The target is a leucine-rich repeat domain superfamily protein from Hexamita inflata.

Target sequence: MTCYKNALNSFTYRHDGSSFSESVLNQFGDYNFSRLNLEQFNVNDLHLNVLRLNLSHNNIFELNFVYCFPNIRVLNILDTLITDFECLKYLQKLRMLFVDEKYFDAVVQILGTDKRKRKIWINGKKLVI

Starting binder: MSRIEIIISLEIQIQKKNIANQPLVEEANKVRKELRKLIDEGADEKEIIKKANELDKLDKKVDKRLDKIDDLYIELQEEKEELAKE

Co-folded model of the target and the binder:
Amino acid sequence: MTCYKNALNSFTYRHDGSSFSESVLNQFGDYNFSRLNLEQFNVNDLHLNVLRLNLSHNNIFELNFVYCFPNIRVLNILDTLITDFECLKYLQKLRMLFVDEKYFDAVVQILGTDKRKRKIWINGKKLVI
Amino acid sequence: MSRIEIIISLEIQIQKKNIANQPLVEEANKVRKELRKLIDEGADEKEIIKKANELDKLDKKVDKRLDKIDDLYIELQEEKEELAKE
């Protein structure tokens, strides 16, 4: 799987001109990019160490970056411009999701089409889907 | 215990488990690197399969360790949400 190399540069350099991911990295897999006025979140390469990713309160509109983070267990995309959630079914280890309430039913439907039943928290509600 | 004390206790438990898990994570990463090397060198198929099975066992152990941390993380987020209401 190929990450979106060119868009990481636009994300990284638009905010501080340094390695943005290192300034917000957590050594135990927590990555917080909330409220950074991001319009794109593009990632180069596969990042197996990302376990919990917060992108809430940004203007990102594509979710396909999750292909670069197959080990995500917690994802926060609350208050974003994402409207297509099909990529979520690739997150086989997802335990906790925050998404705008208007998409709650759509996300439950998408995750429920996976033949593996999941115990997952969505917006603080525990579901077996 | 107060809610803040519960939150601090959960954060400490999560940190302790993360630290305790690092040797297993490092072992899995070492085996992953060895498997990549065998594949790149064109090693015998039986050697590659044996190493891949070793990695799979370690990855499953790591996942079980992370499941425990996920449970604590979920509890921590619930406590933080309740604190915000206070």
């Amino acid at each position: 799987m190929t990450c979106y190399k060119n868009a990481l540069n636009s994300f990284t350099y638009r905010h501080d001109g340094s390695s943005f991911s290192e300034s917000v990295l957590n050594q135990f897999g927590d990555y917080n990019f909330s409220r950074l006025n991001l319009e794109q979140f593009n990632v180069n390469d596969l990042h197996l160490n990302v376990l919990r990713l917060n992108l809430s309160h940004n203007n990102i509109f594509e979710l396909n970056f999750v292909y670069c983070f197959p080990n995500i267990r917690v994802l926060n995309i609350l208050d974003t411009l994402i409207t297509d959630f099909e990529c979520l079914k690739y997150l086989q280890k997802l335990r906790m999701l925050f998404v705008d309430e208007k998409y709650f039913d759509a996300v439950v439907q998408i995750l429920g089409t996976d033949k593996r039943k999941r115990k997952i928290w969505i917006n603080g509600k525990k579901l077996v889907i | 215990m107060s809610r803040i004390e519960i939150i601090i206790s959960l954060e400490i438990q999560i940190q302790k488990k993360n630290i305790a898990n690092q040797p297993l994570v490092e072992e899995a990463n070492k085996v992953r690197k060895e498997l990549r090397k065998l594949i790149d060198e064109g090693a015998d198929e039986k050697e590659i399969i044996k190493k891949a099975n070793e990695l799979d066992k370690l990855d499953k152990k790591v996942d079980k360790r992370l499941d425990k941390i996920d449970d604590l993380y979920i509890e921590l987020q619930e406590e933080k949400e309740e604190l915000a209401k206070e």

Nothing here has been measured: every structure and every effect on binding is a computed prediction.

## Mutant 1: E78P

E78P is computed to be strongly unfavorable. E78, in the binder's second helix, only grazes target W121, and proline makes no lasting contact. The binder shifts, and its Y73 leaves target V74 and hydrogen bonds to target D30. Since E78 contributes so little directly, the likely cause is proline distorting the helix.

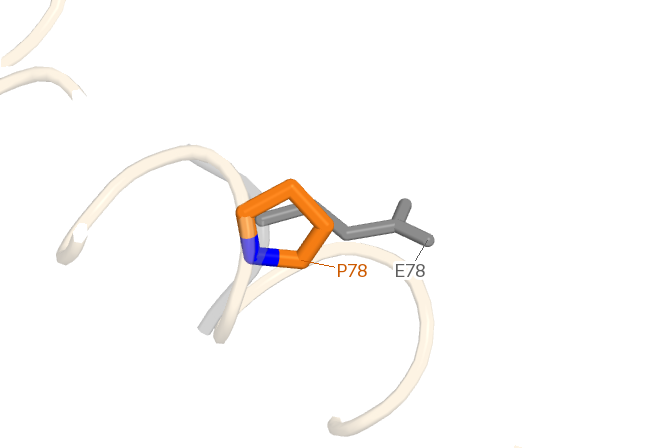
E78P, with the old binder laid onto the new pose and no target residue near enough to draw; close-ups show old side chains gray, new ones orange and target residues blue. Here and below, any dashes link polar atoms that lie close in one sampled model; only those that persist from model to model count as bonds in the text.

## Mutant 2: D63N

Predicted affinity falls sharply with D63N. D63, on helix 2, forms salt bridges with target R73 and K93. Asparagine has nearly the same shape but no charge, and the mutant cannot be placed reliably on the target, suggesting that the charge is what counts.

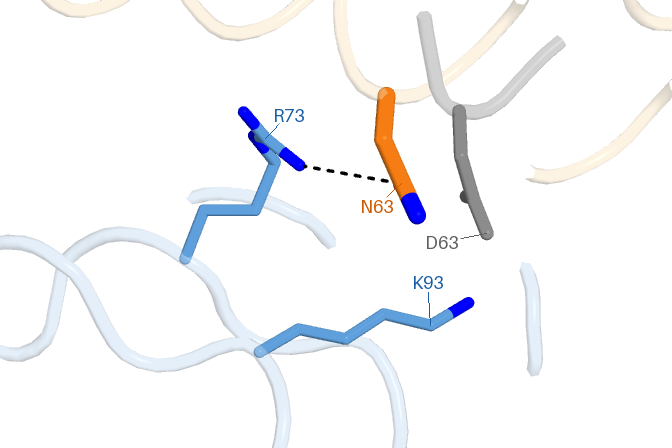
D63N with target R73 and K93.

## Mutant 3: L66S+I69V

L66S+I69V is far inferior by the score. On helix 2, L66 rests against target L51 and R73, whereas serine reaches only R73. Valine at 69 sits more closely against target R52 than isoleucine does. The binder also moves, taking its Y73 off target V74 and M96. Neither mutation can be blamed individually.

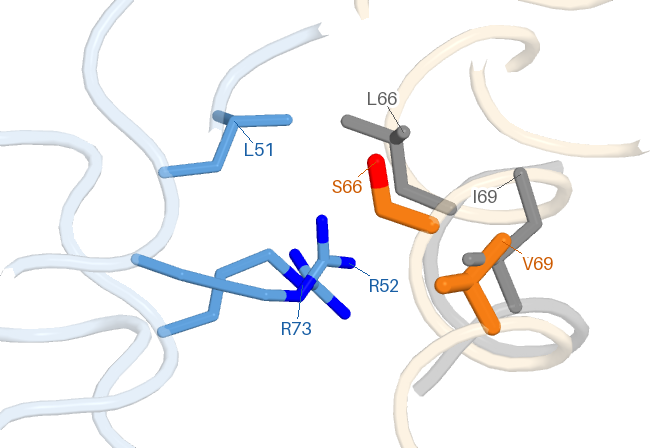
L66S+I69V with target L51, R52 and R73.

## Mutant 4: R32Q

R32Q, in helix 1, is predicted to bind more weakly. Arginine just brushes target L48, while glutamine lies against it and hydrogen bonds to target N71. Binder Q22 loses target F28, but other contacts appear, including a salt bridge from binder D59 to target K93. The contacts do not explain the drop.

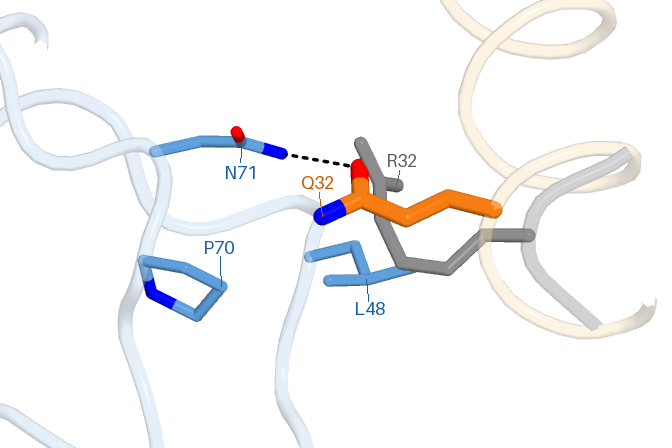
R32Q with target L48, P70 and N71, the old binder laid onto the new pose.

## Mutant 5: D67E+D70Q

The predicted effect of D67E+D70Q is strongly negative. Both helix 2 aspartates form salt bridges with target R73 and R95, and D70 also nestles against those arginines. With one acid lengthened and the other neutralized, no dependable binding mode emerges. Either change could upset this charge network.

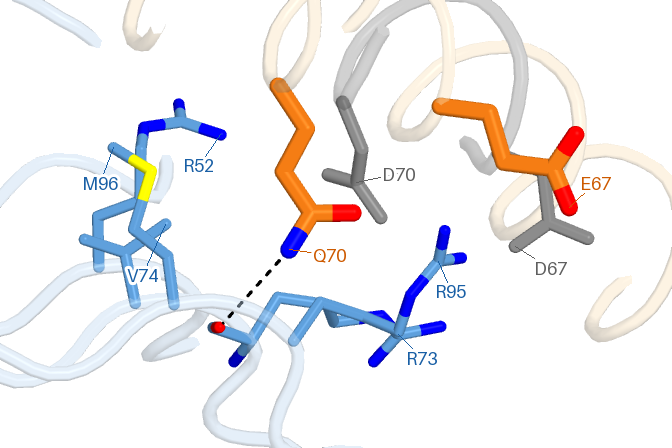
D67E+D70Q with target R52, R73, V74, R95 and M96.

## Mutant 6: N18Q+D56E

N18Q+D56E is predicted to bind more tightly, and becomes the reference. Position 18, in helix 1, leans on target F28 with either amide, and position 56, in helix 2, has no persistent target contact with either acid. Binder Q77 gains contact with target F98. The longer glutamine may fit F28 better, and both new residues generally favor helices more than the old ones, but their contributions cannot be separated.

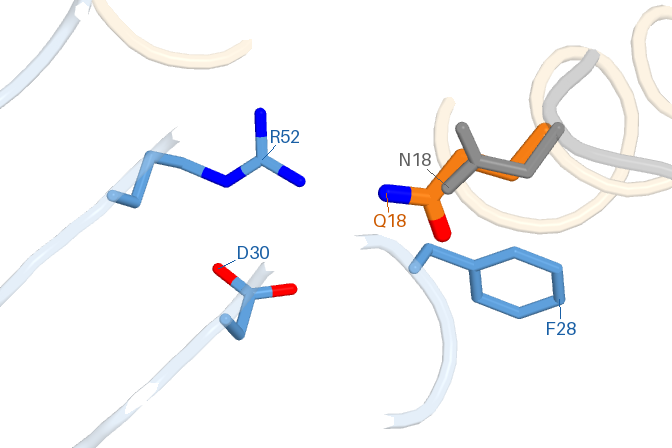
N18Q with target F28, D30 and R52.

## Mutant 7: D67Q

With D67Q, predicted affinity falls. The salt bridge from D67 to target R73 gives way to glancing contacts with R73 and R95. Binder D63 also loses its bridge to target K93, and binder Q77 loses target F98. A longer, neutral side chain seems a poor substitute beside these arginines.

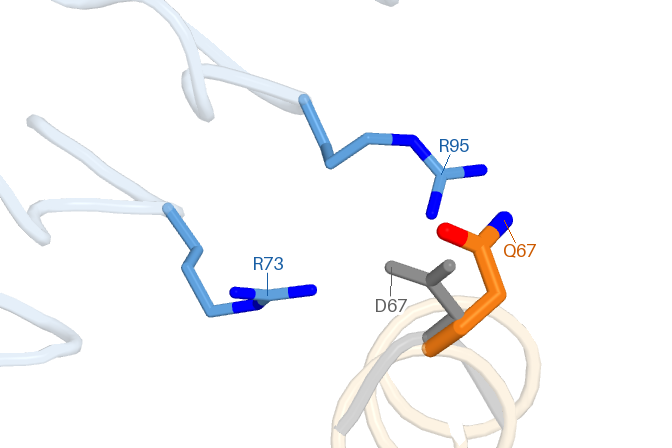
D67Q with target R73 and R95.

## Mutant 8: D71G

D71G is computed to be highly unfavorable. It removes a helix 2 salt bridge to target R95, and the mutant finds no convincing position on the target. Glycine also tends to destabilize helices, so both lost charge and added flexibility may contribute.

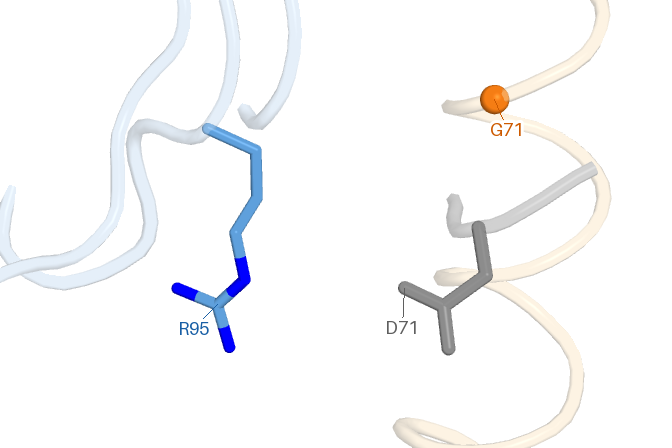
D71G with target R95.

## Mutant 9: D63N

On the N18Q+D56E reference, D63N is again predicted to bind far more weakly. The acid that bridges target R73 and K93 is gone, and the placement of the binder becomes uncertain. The same result in both backgrounds strengthens the case for a negative charge here.

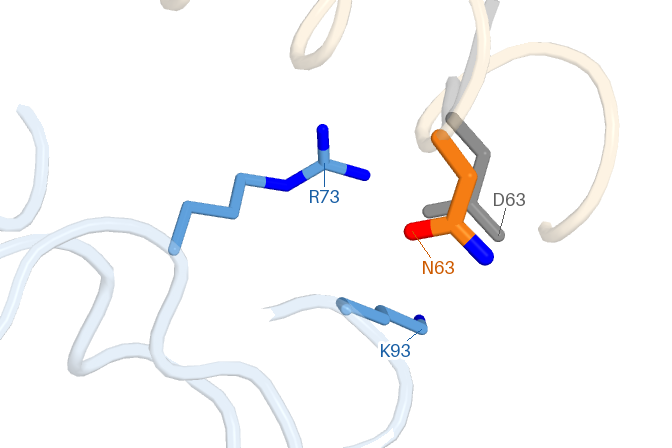
D63N with target R73 and K93, the mutant laid onto the earlier design's pose.

## Mutant 10: D67N+I74K

Predicted affinity drops steeply for D67N+I74K. Asparagine trades the salt bridge with target R73 for hydrogen bonds to R73 and R95. I74, on helix 2, sits against target M96 and W121, while lysine lies against M96 and F98. The binder shifts, and its D63 loses target K93. Removing an acid and adding a base both seem ill suited to this positive surface, though their shares are unknown.

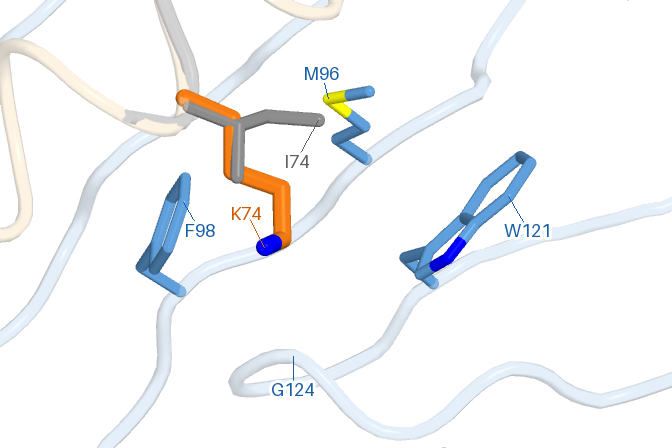
I74K with target M96, F98, W121 and G124, the old binder laid onto the new pose.

## Mutant 11: E78L

E78L is inferior by the score. Leucine settles against target W121 and G124, where glutamate only skims W121. The added contact does not account for the result; one possibility is that an acid suits the target's generally basic face better.

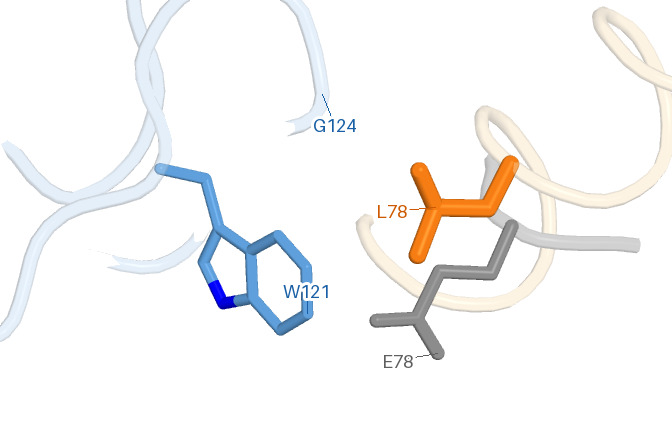
E78L with target W121 and G124.

## Mutant 12: Q18H

For Q18H, the predicted effect is large and negative. Glutamine rests on target F28, but with histidine the complex is no longer modelled with confidence. A rigid ring may fit poorly in a spot that accepts either asparagine or glutamine.

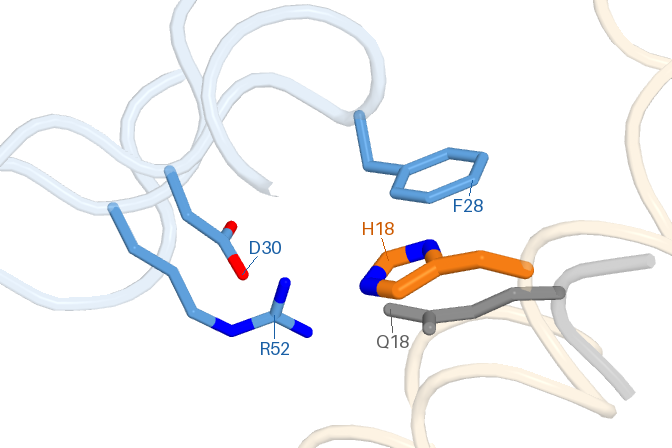
Q18H with target F28, D30 and R52.

## Mutant 13: I19T

I19T is predicted to bind much more weakly. In the reference, I19 on helix 1 lies against target F28, and the smaller, more polar threonine fails to hold that contact. The aromatic ring probably needs a sizeable hydrophobic partner here.

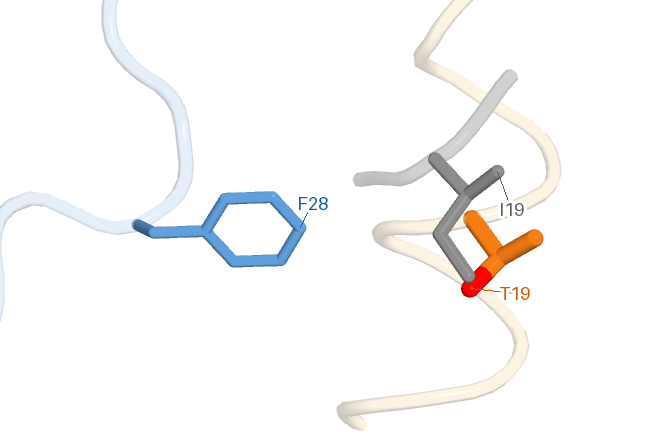
I19T with target F28.

## Mutant 14: Y73E

Predicted affinity rises with Y73E, which joins N18Q+D56E in the reference. The helix 2 tyrosine lies along target R52 and hydrogen bonds to it, whereas glutamate forms a salt bridge. Further along the helix, binder Q77 and E81 now meet target W121, and binder E78 pairs with target K126. The gain plausibly reflects both the new charge pair and closer seating of the helix end.

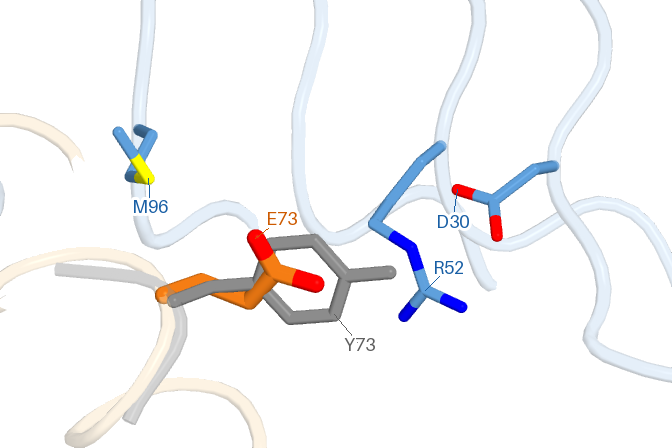
Y73E with target D30, R52 and M96.

## Mutant 15: I74V

I74V is far inferior by the score, although it removes only one carbon. Valine still touches target M96 and W121, and binder D67 even gains a salt bridge to target R95. The contacts leave the size of the loss unexplained, though isoleucine may fill this hydrophobic patch more completely.

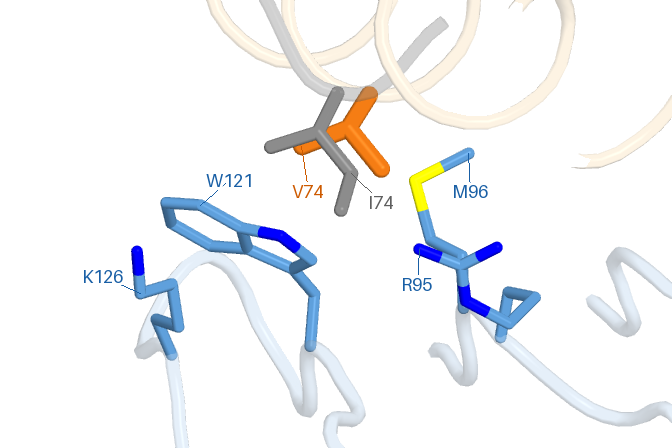
I74V with target R95, M96, W121 and K126.

## Mutant 16: L66N

L66N is computed to be favorable and is kept in the reference. Asparagine gives up leucine's contact with target L51 but stays against target R73, and binder D63 gains a backbone hydrogen bond with that arginine. The L51 contact thus looks dispensable, and the amide may let R73 settle better. Polarity alone may not be enough, since serine here, together with I69V, fares badly.

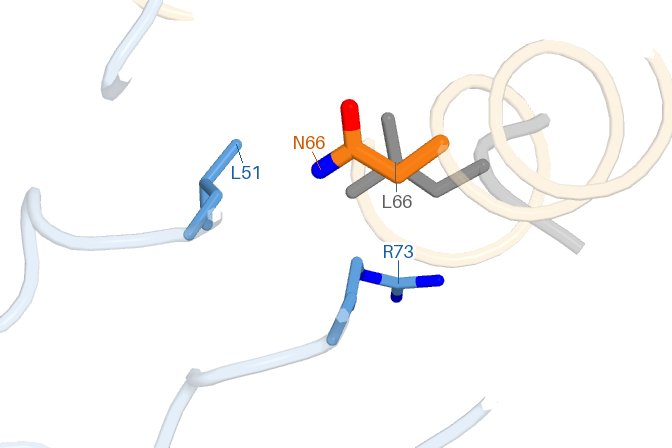
L66N with target L51 and R73.

## Mutant 17: E73K

E73K has a strongly negative predicted effect. E73 bridges to target R52 while sitting close to the like-charged target D30. Lysine could in principle pair with D30, yet no reliable complex is predicted. R52 appears to dominate this site, accepting tyrosine, preferring glutamate and repelling lysine.

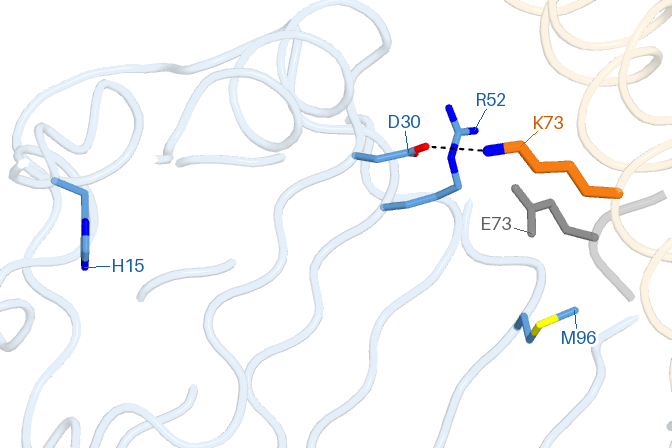
E73K with target H15, D30, R52 and M96.

## Mutant 18: D67E

Predicted affinity plunges with D67E. Aspartate forms a salt bridge with target R73, and glutamate, despite carrying the same charge, leaves the binding mode unresolved. Reach apparently matters as well as charge. This mutation could by itself account for the loss with D67E+D70Q, so the cost of D70Q remains unknown.

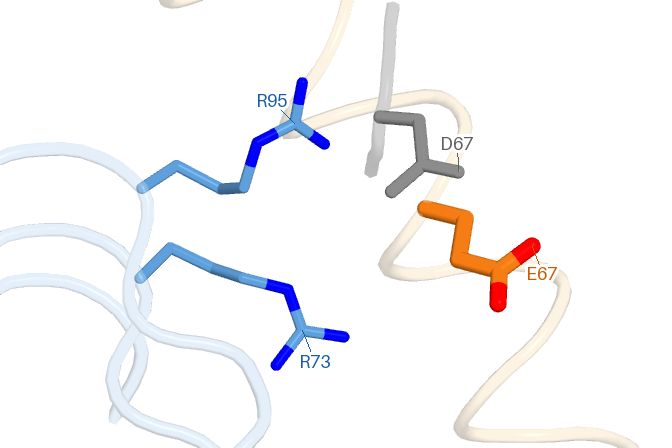
D67E with target R73 and R95.

## The final design and what the target wants

The best design carries N18Q+D56E+L66N+Y73E. It is far superior to the starting binder by the score, and its interface is modelled with confidence.

Final binder: MSRIEIIISLEIQIQKKQIANQPLVEEANKVRKELRKLIDEGADEKEIIKKANELEKLDKKVDKRNDKIDDLEIELQEEKEELAKE

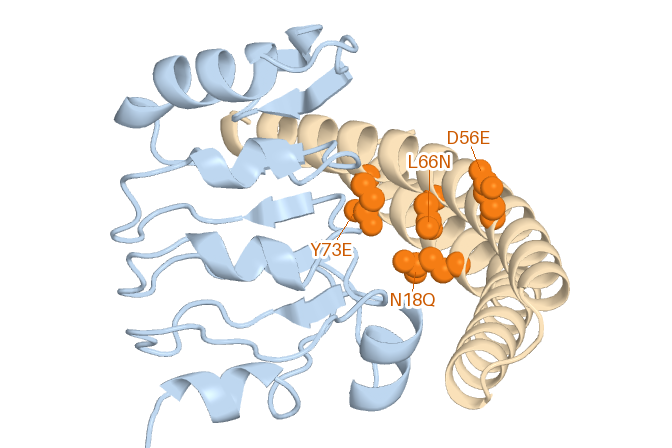
The final complex, with the target pale blue, the binder pale orange and side chains that differ from the start as orange spheres.

Above all, the predictions favor an acidic face on helix 2 against the target's basic residues. Binder D63 pairs with target R73 and K93, D67 with R73, D70 with R73 and R95, D71 with R95, E73 with R52, and E78 with K126. Position 63 appears to need its charge, and position 67 prefers aspartate even over glutamate. At 66, asparagine is favored over leucine beside target R73.

Nonpolar contacts flank those charges. On helix 2, isoleucine is favored at 74 against target M96 and W121, with binder Q77 covering target M96, F98 and W121, and binder E81 also reaching W121. On helix 1, Q18, I19 and Q22 gather around target F28, where the predictions favor a flexible amide at 18 and a large hydrophobic side chain at 19. Binder R32, beside target L48, is preferred to glutamine.

The predictions argue against neutralizing the interface acids, placing a positive charge opposite target R52, putting proline or glycine in the binding stretch of helix 2, and shrinking I19 or I74. Extra contact alone is a poor guide: R32Q and E78L both add some, and both lower predicted affinity.